Side-chain replacements in an antibody against archaeal ribonuclease P protein component 1

The target is an archaeal protein subunit of ribonuclease P, the enzyme that trims the 5′ end of precursor tRNA.

Target sequence: MNTIENVLKDELIGLHVEVVASKNKDQIGLKGRVVDETKNMLVIAQNSTEKKVYKAQTSFKFTLKDGQNVLVDGILLLARPEERIKKTIRKTRW

The binder is an antibody Fv with heavy (HC) and light (LC) chains, each numbered sequentially rather than by an antibody scheme. Binder residues carry the label HC or LC, and all others belong to the target.

Starting design: VH: QVHLEESGGGLVKPGGSLRLSCVASGFTFSNYEMSWIRQAPGKGLEWLSYISNNGDKTSNADSMKGRFTISRDNARSSLYLQVHSLRVEDTAVYYCARYILVLGSGSPLFDHWGQGTLVTVSS VL: QSALTQPPSASGTPGQRVTISCSGSSSNSLSNAVHWYQQLPGTAPKLLIYSNSRRPSGVPDRFSGSRSGTSASLAISGLRSEDEADYYCAARDSSTGGTVFGTGTKVTVL

The site centers on the target strand from G67 to D73. Around it lie further strand residues (V20 to S22, T58, S59, K61), helix residues including I4, L8 and L76, and a basic tail from I89 to W94. Every structure and effect described here is computed, and none comes from a binding measurement.

In the starting model, HC L101 and HC L103 form backbone hydrogen bonds with L71. HC E33 makes a salt bridge with R93, and LC R54 makes one with D73. Each mutant is built on the baseline, the best design so far, and compared with it.

The first mutant, HC L109→F / LC R54→D / LC R92→G / LC G98→N, has lower predicted affinity. The model cannot place it reliably, so its new contacts are unknown. In the baseline, LC R54 pairs with D73 and LC R92 hydrogen-bonds to the R93 backbone, while the other two positions only graze the target. An aspartate facing D73 could be repelled, but no single replacement can be blamed.

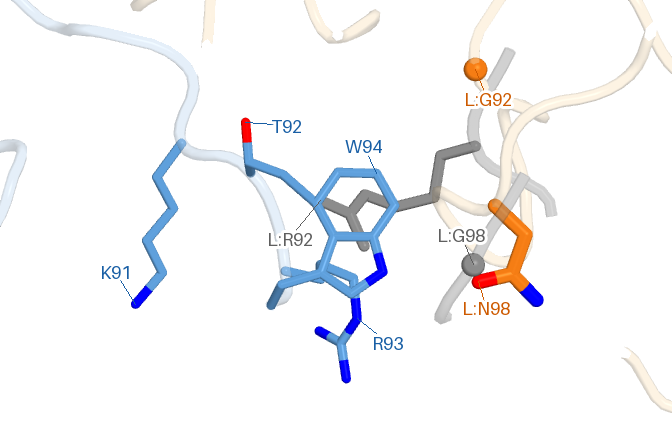
LC R92→G and LC G98→N near target K91 to W94, with old side chains in gray, new ones in orange and target residues in blue. In every panel, a dashed line is a polar contact in that particular model; only those that persist from model to model count as bonds in the text.

HC S35→Y / LC R92→W / LC G98→F is computed to be unfavorable, again without a trustworthy pose. HC S35 and LC G98 lie at the edge of W94, and LC R92 binds the neighboring backbone. Bulky rings may crowd this region, though no contacts are available to confirm it. The starting design remains the baseline.

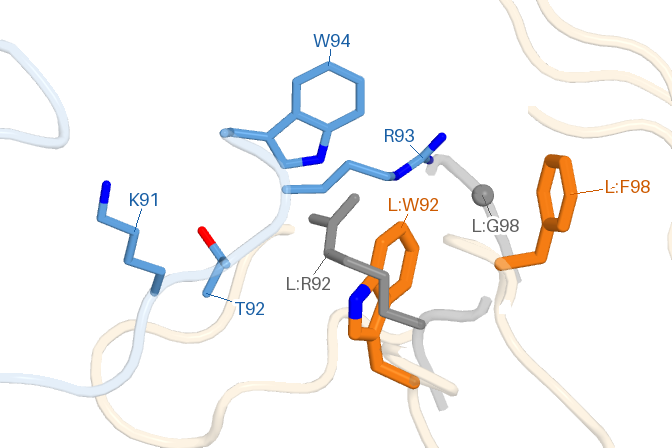
LC R92→W and LC G98→F beside target K91, T92, R93 and W94.

With LC R54→W, in CDR-L2, predicted affinity is higher. The arginine offered a salt bridge to D73. Tryptophan hydrogen-bonds to that same residue and also lies against it and A21, S22, Q57, T58 and S59. Across the interface, CDR-H1 gains hydrogen bonds to G67, Q68 and N69. The broad indole ring probably suits this patch because it covers surface while still providing a donor for the acid. This mutant becomes the baseline.

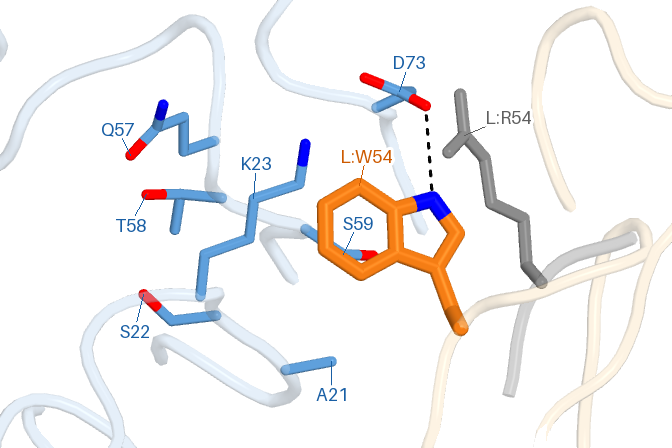
LC R54→W with target A21, S22, Q57, T58, S59 and D73.

HC E33→Y / HC I100→L / LC W54→Y lowers predicted affinity. LC Y54 still bonds to D73 but no longer covers the surrounding patch. HC Y33 rests on Q68, giving up the glutamate's hydrogen bond there and its salt bridge with R93. HC L100 keeps the isoleucine's contacts and adds V70. The smaller ring and the missing charge are both plausible costs, and the baseline stands.

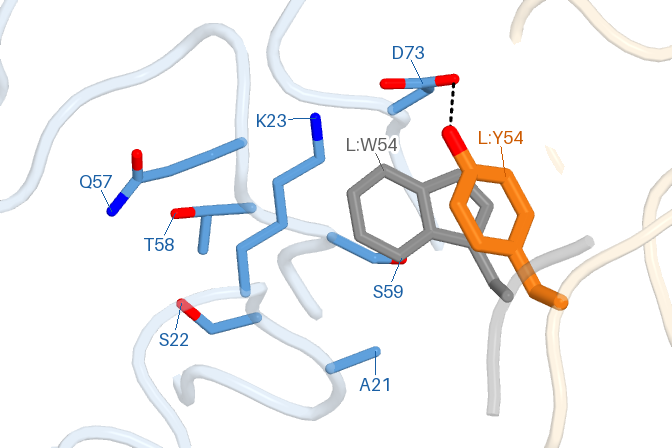
LC W54→Y with target A21, S22, Q57, T58, S59 and D73.

The combination HC N31→G / HC E33→D / LC N32→D is computed to be favorable. HC N31 touched G67, whereas the glycine uses its backbone to hydrogen-bond with Q68 and N69. HC D33 retains the R93 salt bridge, and HC N53 takes over the bond to Q68. LC position 32, previously without a stable partner, now forms a salt bridge with R90. Extra acid plausibly complements the basic tail, although the individual contributions are unresolved. All three replacements are carried forward.

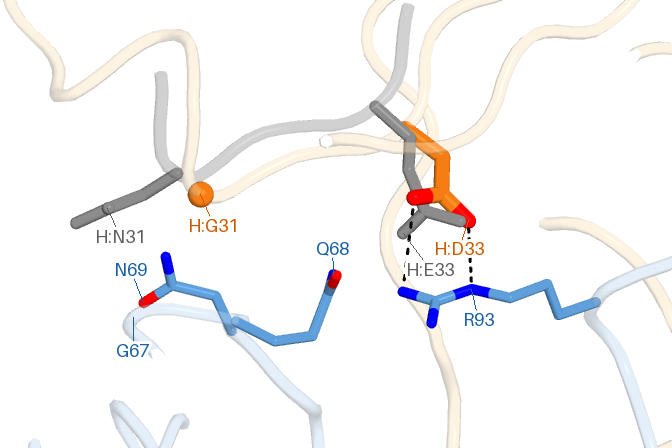
HC N31→G and HC E33→D with target G67, Q68, N69 and R93.

Predicted affinity is lower for HC G31→P / HC D33→Q / HC G104→D / LC D32→G. The salt bridges to R93 and R90 both disappear. HC P31, which has no backbone NH to donate, touches G67 and loses the bonds to Q68 and N69. HC D104 brings a charge against nonpolar L76. Leaving the tail's arginines unpaired is one likely cost among several, and none of these replacements is kept.

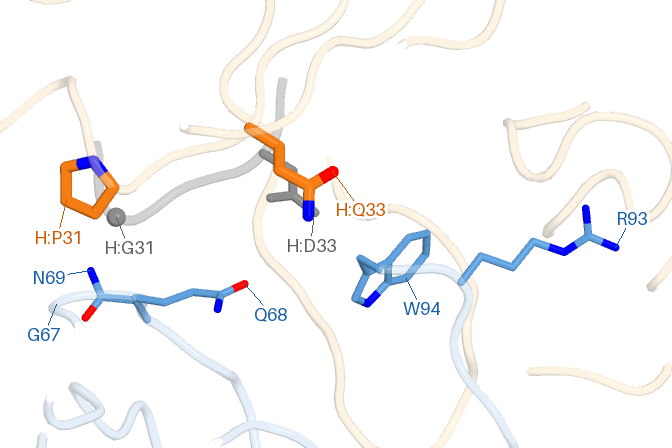
HC G31→P and HC D33→Q with target G67, Q68, N69, R93 and W94.

HC G31→K leaves predicted affinity about the same. The glycine's bonds to Q68 and N69 give way to a hydrogen bond with the D66 backbone and contact with G67, while HC Y32 switches its hydrogen bond from K61 to N69. This edge of the site seems to accept alternative arrangements, so glycine is not essential, though it stays in the baseline.

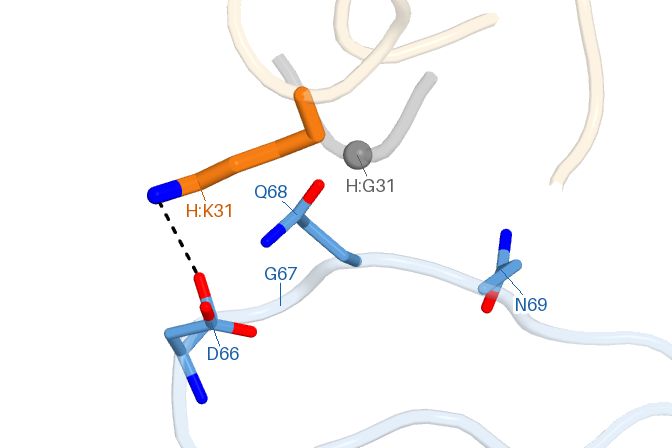
HC G31→K with target D66, G67, Q68 and N69.

In CDR-H3, HC V102→I / HC G106→R gives higher predicted affinity. The isoleucine sits against L71 as valine did, with slightly more nonpolar bulk. The arginine reaches K91 and T92, where glycine had no lasting contact, while HC L101 loses touch with T92 and R93. Since arginine and lysine share a charge, any benefit there probably comes from packing by the long side chain. The pair enters the baseline together.

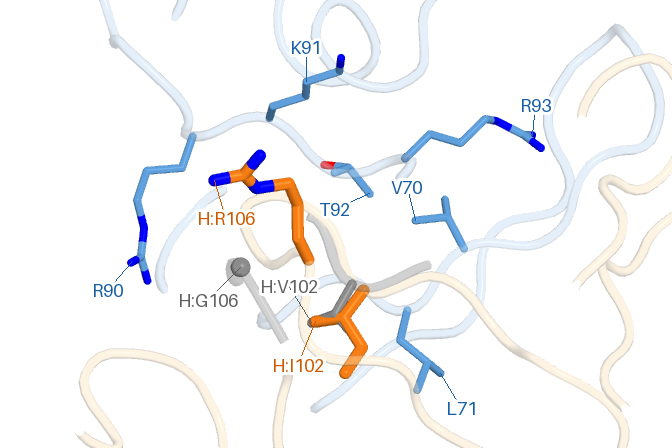
HC V102→I and HC G106→R with target L71 and the tail from R90 to R93.

For HC Y50→V / HC L103→I / HC S105→R / LC S31→Q, the computed effect is roughly neutral. HC V50 touches W94 as the tyrosine did. HC I103 trades L76 and I89 for V7 and V70, keeping I4, L8, V72 and the backbone bond to L71. HC R105 only brushes the tail, like the serine, and LC Q31 loses a marginal contact with R90. Similar contacts largely replace one another, and the baseline is unchanged.

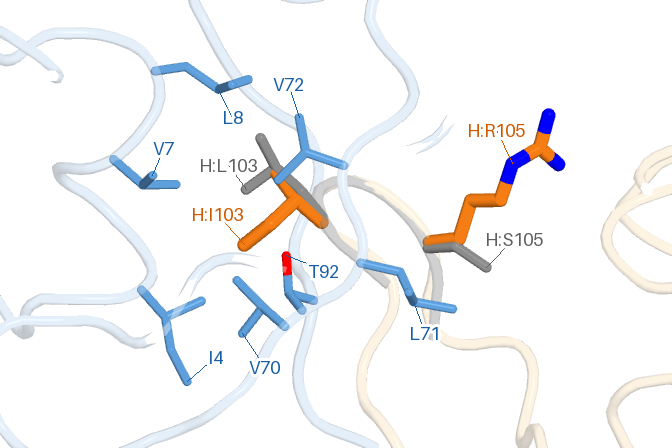
HC L103→I and HC S105→R with target I4, V7, L8, V70, L71, V72 and T92.

Predicted affinity rises with HC D33→S / HC Y50→D / HC S52→N / HC Y99→Q. The salt bridge to R93 moves from HC position 33 to HC D50, which also keeps the tyrosine's contact with W94. HC S33 now hydrogen-bonds to W94. Where their predecessors made only glancing contact, HC N52 lies against W94 and HC Q99 hydrogen-bonds to R93, as does the unchanged HC S59. Some contacts with Q68 are lost, but the fuller polar network around the target's last two residues appears to outweigh them. This set becomes the baseline.

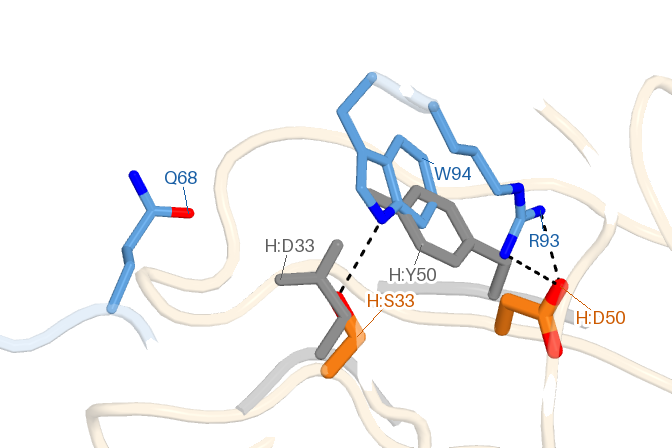
HC Y50→D and HC D33→S with target Q68, R93 and W94.

On its own, HC L103→I makes no clear difference to predicted affinity. Once more the side chain shifts from L76 and I89 toward V7 and V70, with the backbone bond to L71 intact. This hydrophobic pocket apparently accepts either isomer, and leucine is retained.

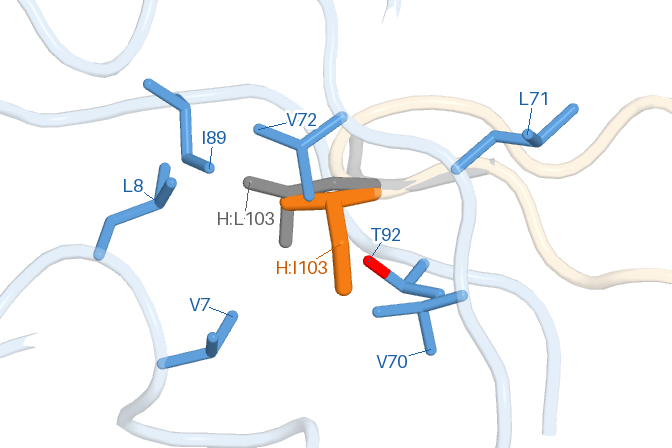
HC L103→I among target V7, L8, V70, L71, V72 and I89.

HC N53→T, in CDR-H2, is computed to be about neutral. The asparagine rests against Q68, which the threonine hardly reaches. That contact seems to contribute little, and the replacement is not adopted.

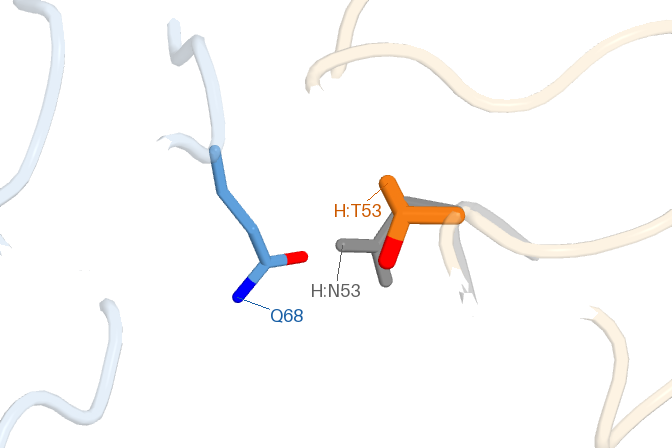
HC N53→T beside target Q68.

Predicted affinity is essentially unchanged by HC T58→F. Both side chains only skim W94, so the added ring finds no real surface to cover. The baseline keeps threonine.

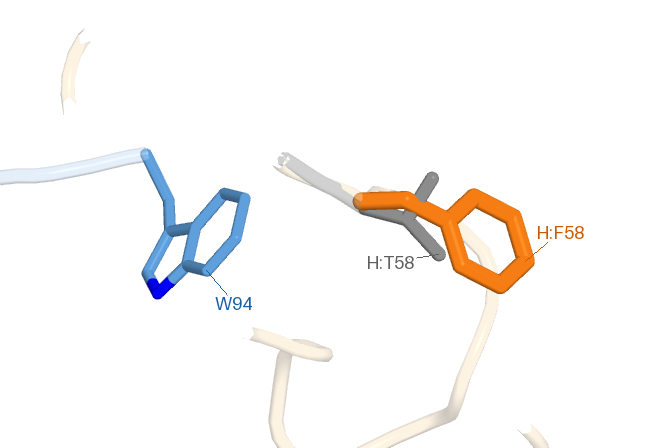
HC T58→F beside target W94.

The mutant HC D50→L / HC L103→Y / HC S105→R / LC R55→E is computed to be unfavorable. HC L50 loses the aspartate's hold on R93 and W94, and the hydrogen bonds from HC S33, HC K57 and HC S59 go too. HC R105 loses the serine's backbone bonds to K91 and R93. HC Y103 still occupies the pocket, and LC E55 gains a salt bridge with K25. Those contacts apparently cannot offset the loosened tail, so the baseline holds.

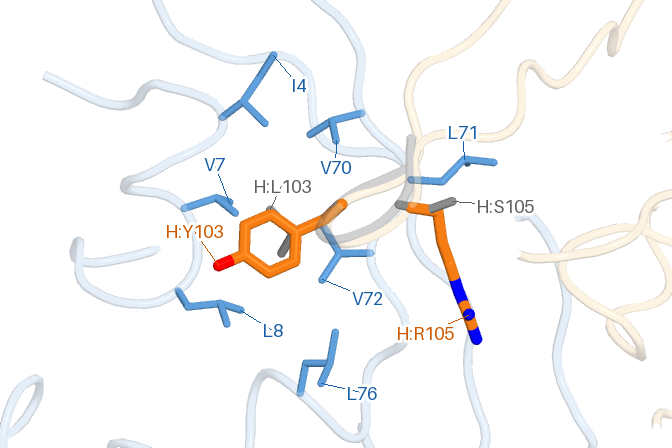
HC L103→Y and HC S105→R with target I4, V7, L8, V70, L71, V72 and L76.

HC D50→W / HC I51→L also has lower predicted affinity. The tryptophan makes only faint contact with R93, the salt bridge is gone, and HC S33 and HC K57 release W94. HC position 51 loses a contact that was already marginal. Together with the previous mutant, this suggests that HC D50 organizes the network around the tail, and it stays.

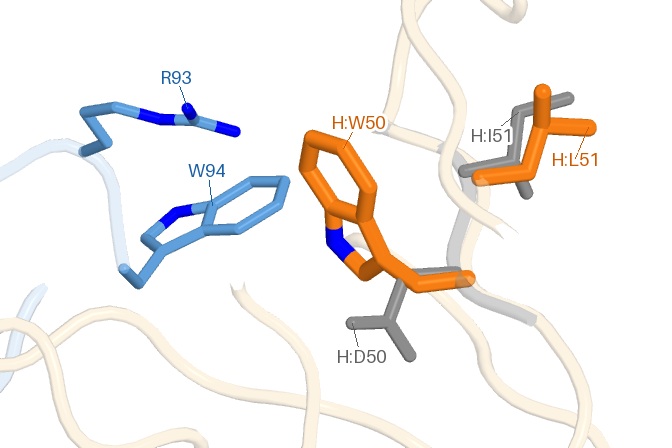
HC D50→W and HC I51→L with target R93 and W94.

With HC L103→A / HC G104→R / LC G98→D, predicted affinity falls. Alanine preserves the backbone bond to L71 but, of the leucine's pocket partners, reaches only V72. HC R104 lies against L76 and I89 and bonds to the K91 backbone, where glycine bonded to T92. LC D98 finds no partner, and HC Q99 loses its bond to R93. An underfilled pocket is a likely contributor, and the baseline is kept.

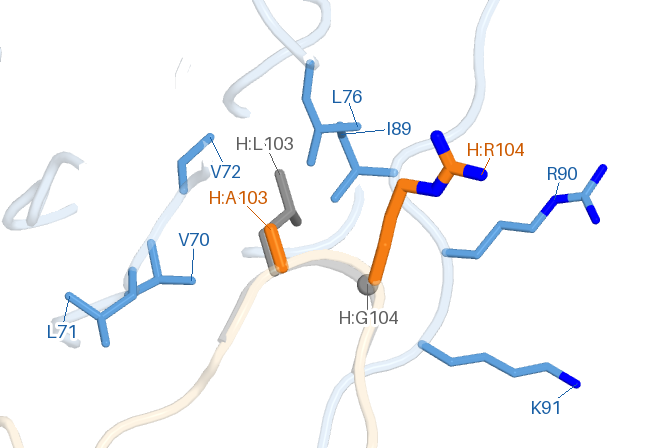
HC L103→A and HC G104→R with target V70, L71, V72, L76, I89, R90 and K91.

HC Y32→L / HC L101→R gives far lower predicted affinity. HC L32 still touches N69 but has no hydroxyl to bond with K61. HC R101 keeps the backbone bond to L71, yet leaves V70 and R93 for I4. HC G31 and HC S33 lose their hydrogen bonds as well. A positive charge between nonpolar residues and a basic tail is probably costly, though its effect cannot be separated from the loss of tyrosine.

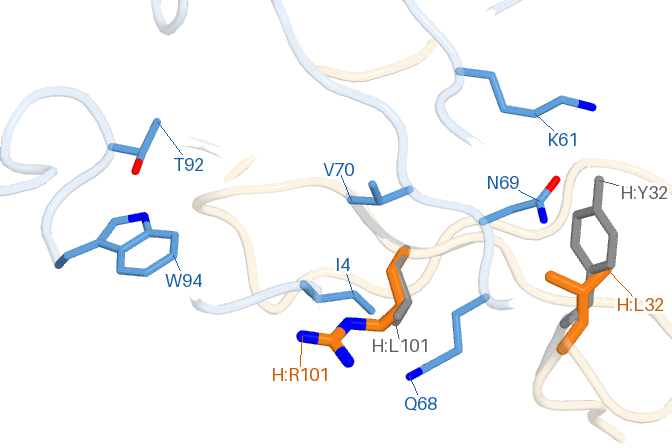
HC L101→R and HC Y32→L with target I4, K61, N69, V70, T92 and W94.

The best design overall is the baseline carrying HC N31→G / HC E33→S / HC Y50→D / HC S52→N / HC Y99→Q / HC V102→I / HC G106→R / LC N32→D / LC R54→W. Its predicted affinity is far higher than that of the starting design, and its interface is modelled with confidence.

Final design: VH: QVHLEESGGGLVKPGGSLRLSCVASGFTFSGYSMSWIRQAPGKGLEWLSDINNNGDKTSNADSMKGRFTISRDNARSSLYLQVHSLRVEDTAVYYCARQILILGSRSPLFDHWGQGTLVTVSS VL: QSALTQPPSASGTPGQRVTISCSGSSSNSLSDAVHWYQQLPGTAPKLLIYSNSWRPSGVPDRFSGSRSGTSASLAISGLRSEDEADYYCAARDSSTGGTVFGTGTKVTVL

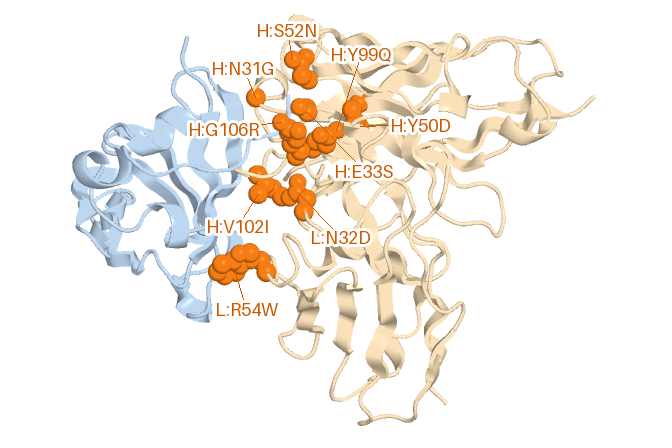
The final complex, with the target in pale blue, the binder in pale orange and side chains that differ from the start as orange spheres.

The predictions favor a CDR-H3 that pairs its backbone with target L71 and presents nonpolar side chains from HC 100 to HC 103. The pocket around I4, L8 and V72 takes leucine or isoleucine at HC 103 about equally well. At LC 54 they favor tryptophan, which covers the patch around A21 and S59 while bonding to D73, and is the one gain isolated by a single replacement.

At the tail, the favored designs give R93 an acidic partner, finally HC D50, and surround R93 and W94 with polar groups such as HC S33, HC N52 and HC Q99. HC Y32 supplies a hydrogen bond to K61. The bridge from LC D32 to R90 is less certain, as it is not a steady feature of the final model. HC 31, HC 53 and HC 58 tolerate the single replacements tried.

The predictions argue against leaving R93 without an acid, shrinking HC L103 or LC W54, replacing LC R92 and LC G98 together, and especially combining arginine at HC 101 with the loss of HC Y32. These cautions all come from mutants with several replacements, so they apply more firmly to the combinations than to any one residue.